Nanobody design against the bacterial UPF0250 protein PN36_04485

A leucine ends the chain of the target, the bacterial UPF0250 protein PN36_04485, closing a hydrophobic strand that the starting nanobody covers with both loop and framework residues. All structures and effects on binding described here are inferred by computation, not observed.

Target sequence: MNDEDIDLFDFPCEFSLKVMGKSADDFEVLIVKIVRRHCQDLGAVTTRSSKGGKYMSVTVAITAQSRIQLDALYTELSGHERVVMVL

Starting nanobody: QVQLQESGGGLVEAGGSLRLSCLGSGLLSRIYDVGWFRQAPGKEREFVASISSSGDEKNYADSVKGRFTISRDNAKNTVYLQMSSLKPEDTAVYYCAGNRKKVGGVWGQGTQVTVSS

Co-folded model of the target and the binder:
Amino acid sequence: MNDEDIDLFDFPCEFSLKVMGKSADDFEVLIVKIVRRHCQDLGAVTTRSSKGGKYMSVTVAITAQSRIQLDALYTELSGHERVVMVL
Amino acid sequence: QVQLQESGGGLVEAGGSLRLSCLGSGLLSRIYDVGWFRQAPGKEREFVASISSSGDEKNYADSVKGRFTISRDNAKNTVYLQMSSLKPEDTAVYYCAGNRKKVGGVWGQGTQVTVSS
Repeated sequence: MNDEDIDLFDFPCEFSLKVMGKSADDFEVLIVKIVRRHCQDLGAVTTRSSKGGKYMSVTVAITAQSRIQLDALYTELSGHERVVMVL
Repeated sequence: QVQLQESGGGLVEAGGSLRLSCLGSGLLSRIYDVGWFRQAPGKEREFVASISSSGDEKNYADSVKGRFTISRDNAKNTVYLQMSSLKPEDTAVYYCAGNRKKVGGVWGQGTQVTVSS
């Protein structure tokens, strides 16, 4: 109940999702493909690799149209075997 | 807004142990996935460990595997990083970051860990 009681989002709204995983040449493509299943209107896509590390992040700007859409996207990303964290 | 507060940092000799805590509080008292990150002077912030909302999925950076253990107590809205066999290379400011389902990431203010030889 507490999450629902203090959800202040007015949809549609803008989000920037940061998705982290082990570095791989296809990680950005994978993340963009997942996000496109849920959102048609993608903004900027930015990819960063940490120096000396084995992890990378993909940041995707989206316009979320509803709570149901956003929940489904986070659930798929967070549950994906290639993803270590979504921020 | 949801706030994350790190604690447990300090000075410790090499080979020693510390336990860091990340406490969630505020109007949104639930955080889902939590990660620990660290930043040494002059270096970029780097991933250390993460734990899923249920606690069933954990990830560790190669540099800390076998030495650090992440855990959580959801009743207390707290995530822990048990650090053992500490090395001077572990010296950094440690940050926790969590997501809120539907909102994206929230960062704590950081706690200093200093490992002396």

Numbering runs sequentially along each chain, without an antibody scheme. Every replacement is in the binder. Each mutant is built on and compared with the template, the best design so far, which changes only where stated.

K102R alters a CDR3 lysine that lies against target R67 despite their shared positive charge. The replacement is predicted to be neutral. The arginine leaves R67 and only grazes target D7 and F9, while binder N99 loses its hydrogen bond to the target V86 backbone, perhaps offsetting any relief from repulsion.

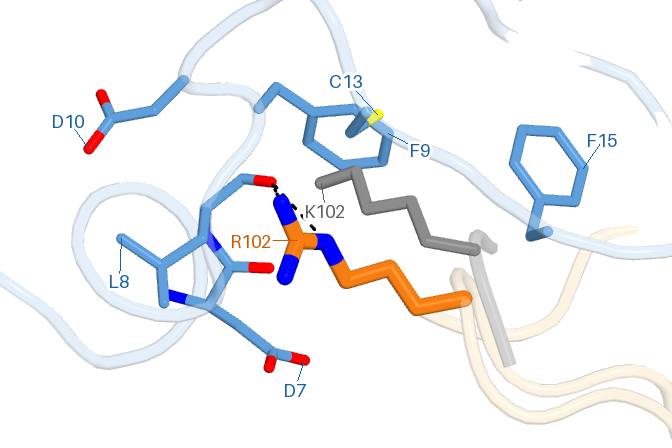
K102R near target D7 and F9, with the old side chain overlaid in gray, the new one in orange and target residues in blue. In every panel, a dashed line is a polar contact in that particular model; some don't hold up in repeat predictions, and the text doesn't count them.

G104T puts a branched side chain on a CDR3 glycine that brushes target Y74 and L87. This mutant scores below the template. Its pose is too uncertain for contacts to explain why.

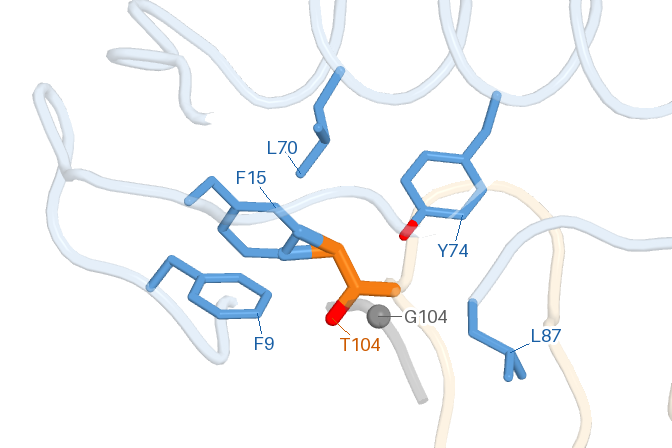
G104T with target F9, Y74 and L87.

E57K/V103F changes a CDR2 glutamate and a CDR3 valine, neither in steady contact with the target. The pair is predicted to strengthen binding and enters the template. K57 hydrogen-bonds to the backbone of target S78, H80 and V83, and F103 rests against target D7 and F9. Lysine plausibly suits the carbonyls exposed where a helix ends, but this mutant alone cannot divide the credit.

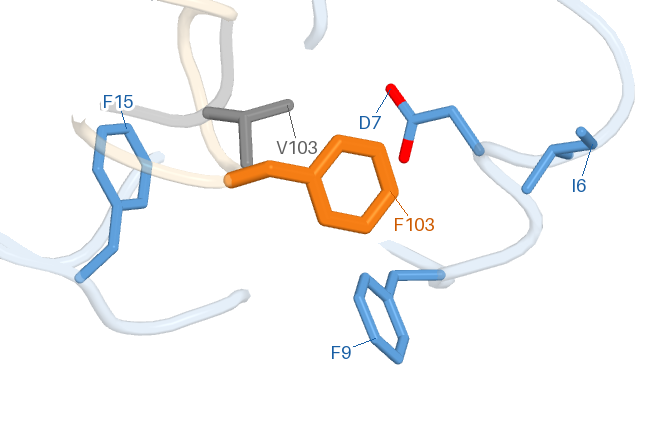
V103F with target I6, D7, F9 and F15.

D33N removes the charge from a CDR1 aspartate that touches target M85 and hydrogen-bonds to target Y74, S78 and the V86 backbone. The modelled interaction gets weaker. Asparagine keeps only the M85 contact, and binder N99 also loses its bond to V86. This cluster of hydrogen-bond donors probably prefers a carboxylate to an amide.

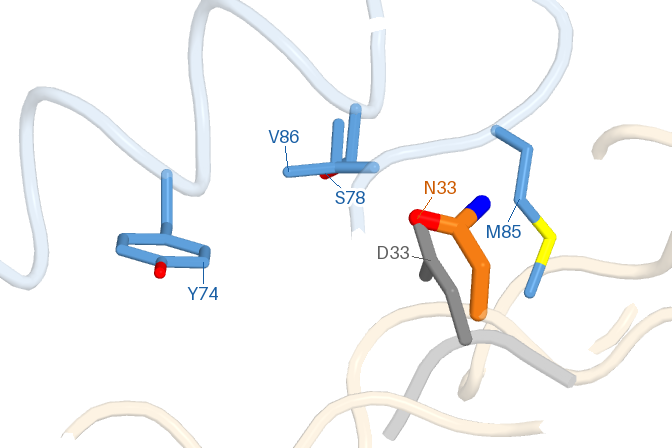
D33N with target Y74, S78, M85 and V86.

D33G deletes the same hydrogen-bonding side chain altogether. The change is predicted to be damaging. Glycine scarcely reaches target M85, and binder F37 and S50 lose their packing there too, suggesting that the aspartate helps seat its neighbours.

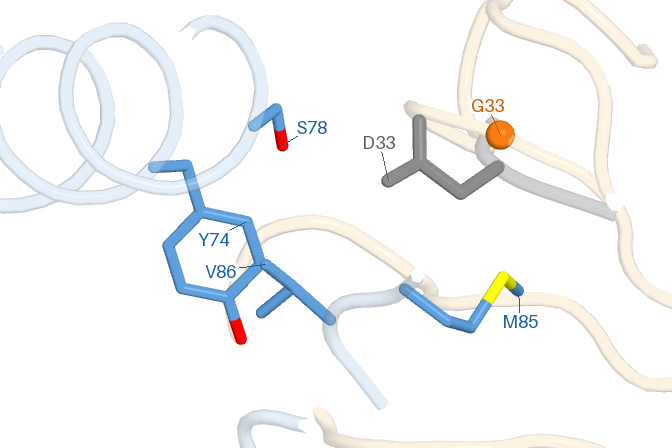
D33G with target Y74, S78, M85 and V86.

R30S/D33E lengthens that aspartate and shortens a CDR1 arginine that skims target E4. Together they are predicted to weaken binding. S30 has no steady partner, while E33 keeps the bond to the target V86 backbone but not those to Y74 and S78. Glutamate may be too long, though the loss of arginine could also contribute.

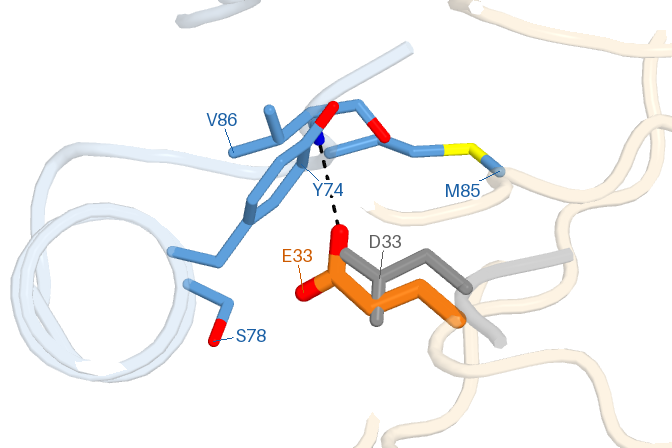
D33E with target Y74, S78, M85 and V86.

D33A/N99V replaces both the aspartate and a CDR3 asparagine that contacts target Y74, V86 and L87 and likewise bonds to the V86 backbone. The mutant scores far below the template. No reliable pose emerges, so the removal of polar anchors is only a possible explanation.

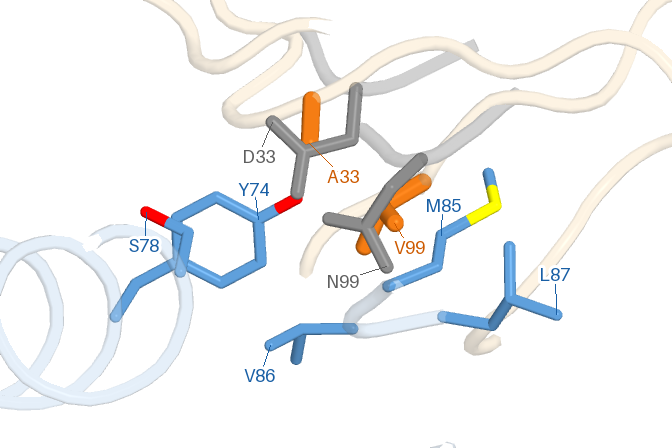
D33A/N99V with target Y74, S78, M85, V86 and L87.

G105S adds a small side chain where CDR3 only just reaches target L87. It is predicted to be advantageous and is carried forward. Serine packs against the terminal leucine, probably filling a small gap.

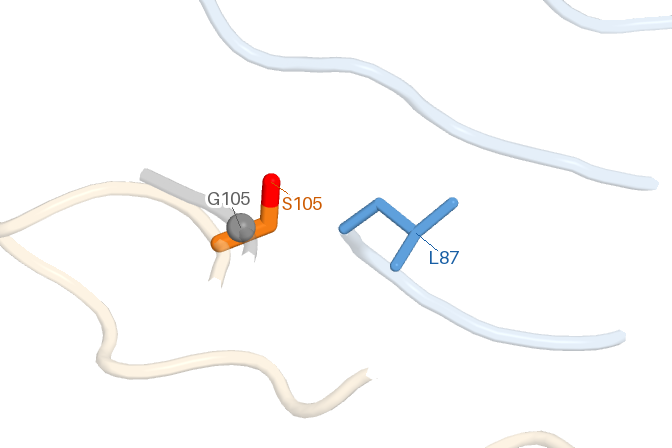
G105S with target L87.

G35A adds a methyl group to a CDR1 glycine in light contact with target M85. The modelled interaction gets much weaker. Alanine does pack against M85, but binder N59 loses a hydrogen bond to the target V84 backbone. There may be too little room for the methyl without shifting the target strand.

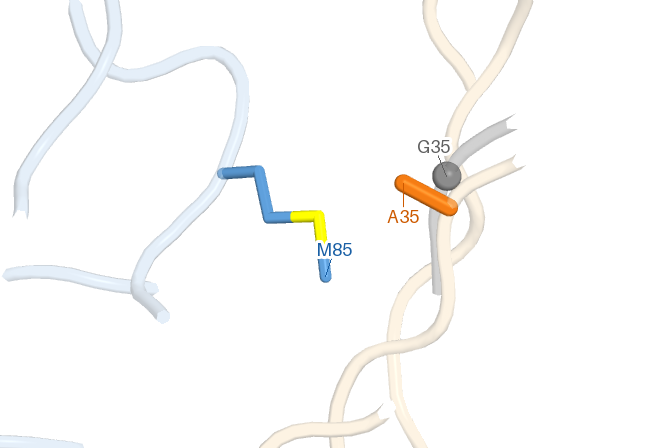
G35A with target M85.

F103V restores the original valine in place of the ring lying on target F9. The reversion is predicted to be neutral, and the template keeps F103. Valine makes no steady contact, although binder Y32 and N99 gain contacts with target Y74. Since the ring appears dispensable, E57K probably supplied most of the earlier pair's benefit.

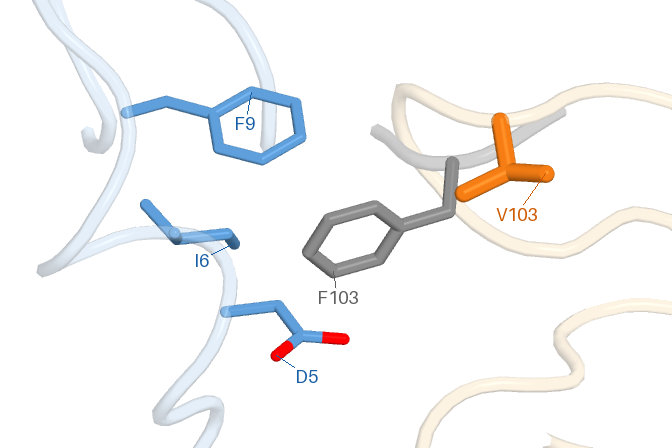
F103V with target D5, I6 and F9.

F103G takes the same ring off target F9 and leaves no side chain. This is predicted to be tolerated, with no gain. Glycine grazes target F15, and binder K101 loses its bonds to target D71 and Y74 as binder Y32 picks up both partners. Such rearrangement may help make position 103 forgiving.

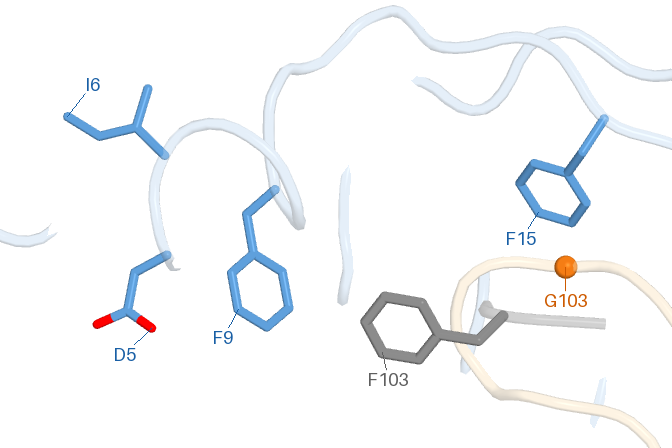
F103G with target D5, I6, F9 and F15.

S50T adds a branch to a CDR2 serine that bonds to the target V84 backbone and touches M85. The replacement is predicted to be deleterious. Threonine retains both interactions and adds packing against V84, so the contacts do not account for the result.

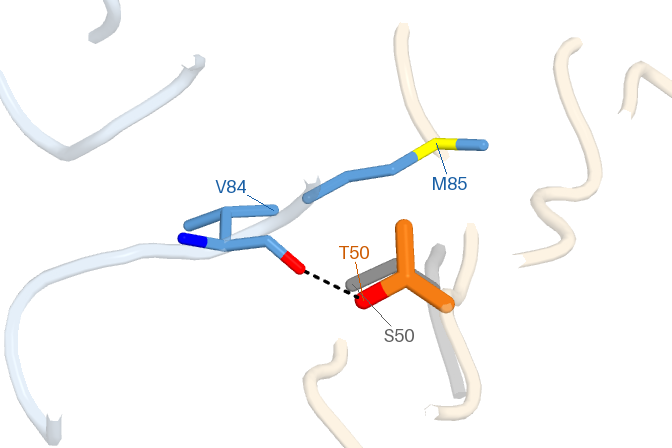
S50T with target V84 and M85.

K101L exchanges a CDR3 lysine that forms a salt bridge with target D71 and meets target Y74 through packing and a backbone hydrogen bond. The modelled interaction gets stronger, and this mutant becomes the template. Leucine settles among target F9, L70 and Y74, while binder Y32 and D33 gain contacts with Y74. Covering this hydrophobic patch seems to be worth more than the polar bonds given up.

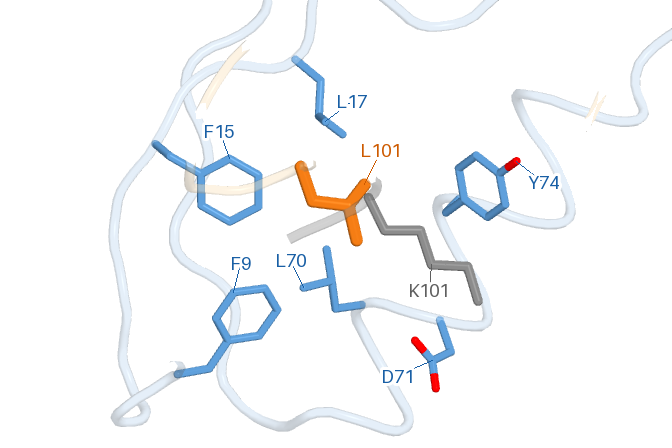
K101L with target F9, L70, D71 and Y74.

A97F enlarges an alanine at the base of CDR3 that lightly touches target M85 and L87. It scores below the template. The ring packs against both, but binder F37 loses contact with target M20, and binder S105 with L87. The added bulk likely displaces existing packing.

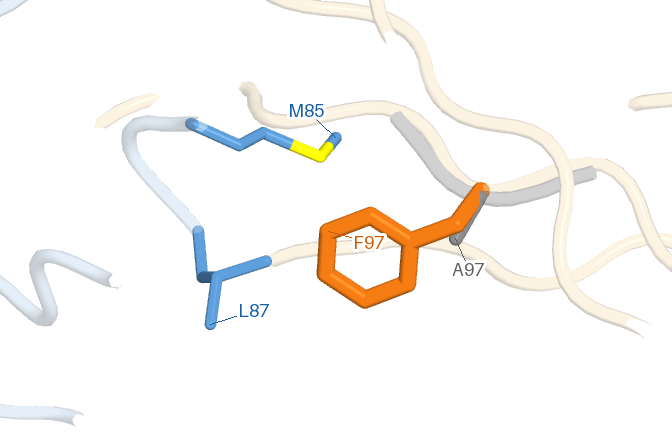
A97F with target M85 and L87.

Y32L replaces a CDR1 tyrosine that hydrogen-bonds to target R67 and leans on target Y74. The change is predicted to weaken binding. Leucine still meets Y74 but cannot make the hydrogen bond, and the salt bridge from binder D62 to target K22 also disappears. Either polar loss could matter.

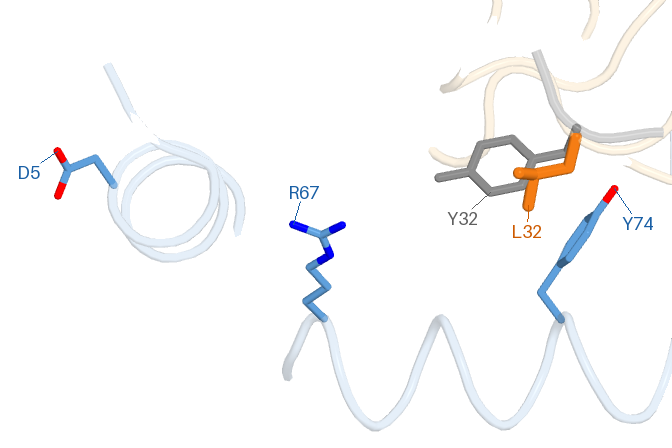
Y32L with target D5, R67 and Y74.

S105R puts a long, charged side chain in place of the serine resting on target L87. It is predicted to be strongly damaging. Arginine still touches L87, but binder D33 and N99 lose their packing against target V86, and binder K102 against target C13. Despite some new contacts elsewhere, accommodating arginine appears to disturb the fit.

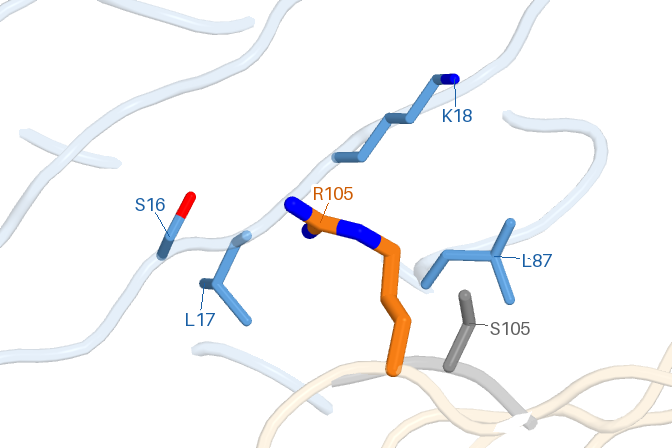
S105R with target S16, L17, K18 and L87.

N99V, now made alone, changes an asparagine that in this template lies against target V86 and L87. The modelled interaction gets weaker. Valine keeps those contacts and adds target Y74, but binder D33 loses packing against Y74 and V86, and the binder S53 backbone loses its bond to Y74. The branched side chain may crowd the arrangement around D33.

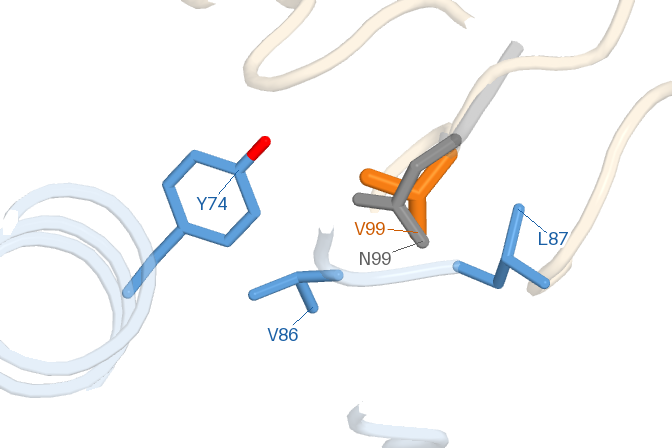
N99V with target Y74, V86 and L87.

D33S substitutes a short hydroxyl side chain for the carboxylate bonded to target Y74, S78 and the V86 backbone. It is predicted to be highly deleterious. Serine only brushes target M85 and V86, and new bonds from binder N99 to target Y74 and L87 do not compensate. It probably lacks both the reach and the charge this site favors.

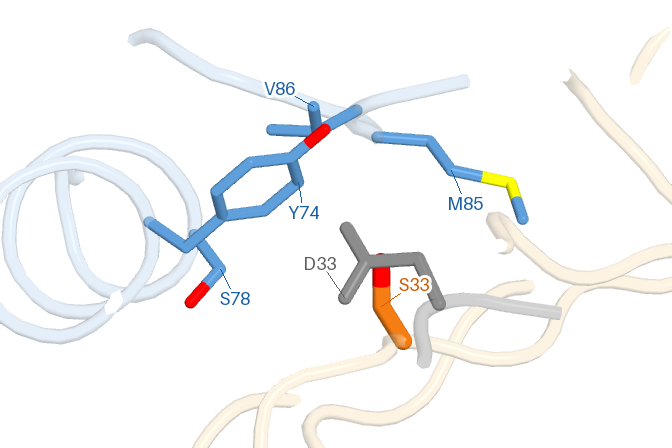
D33S with target Y74, S78, M85 and V86.

The best design overall is E57K/K101L/V103F/G105S. It scores far above the starting nanobody, and its interface is predicted with confidence.

Final sequence: QVQLQESGGGLVEAGGSLRLSCLGSGLLSRIYDVGWFRQAPGKEREFVASISSSGDKKNYADSVKGRFTISRDNAKNTVYLQMSSLKPEDTAVYYCAGNRLKFGSVWGQGTQVTVSS

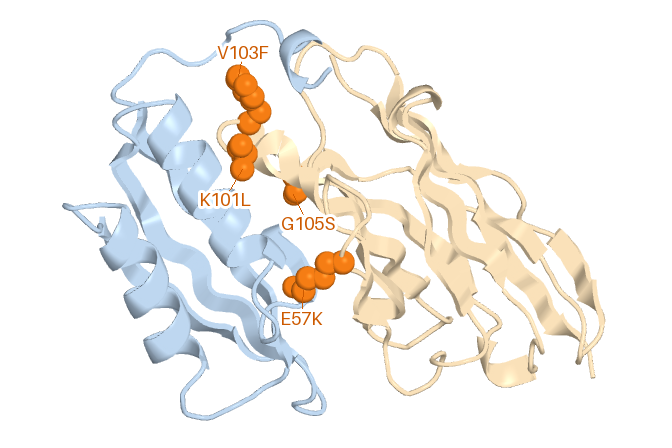
The final complex, with the target in pale blue, the binder in pale orange and side chains that differ from the start as orange spheres.

The predictions favor a binder that combines precise hydrogen bonds with close hydrophobic packing around target Y74 and the terminal strand from V84 to L87. Binder position 33 wants aspartate, which links target Y74, S78 and the V86 backbone. Lysine suits position 57, facing the target backbone at S78, H80 and V83, and leucine suits position 101, against target F9, L70 and Y74. Binder Y32 and N99 are best retained, while framework F37 and F47, which were never varied, cover target M20 and the strand.

Along that strand the predictions favor small binder residues: glycine at 35, serine at 50 and 105, and alanine at 97. Binder positions 102 and 103 accept the alternatives tried. The changes to avoid are replacing D33 and enlarging those small residues, where even an extra methyl group that adds contact can be predicted to weaken binding.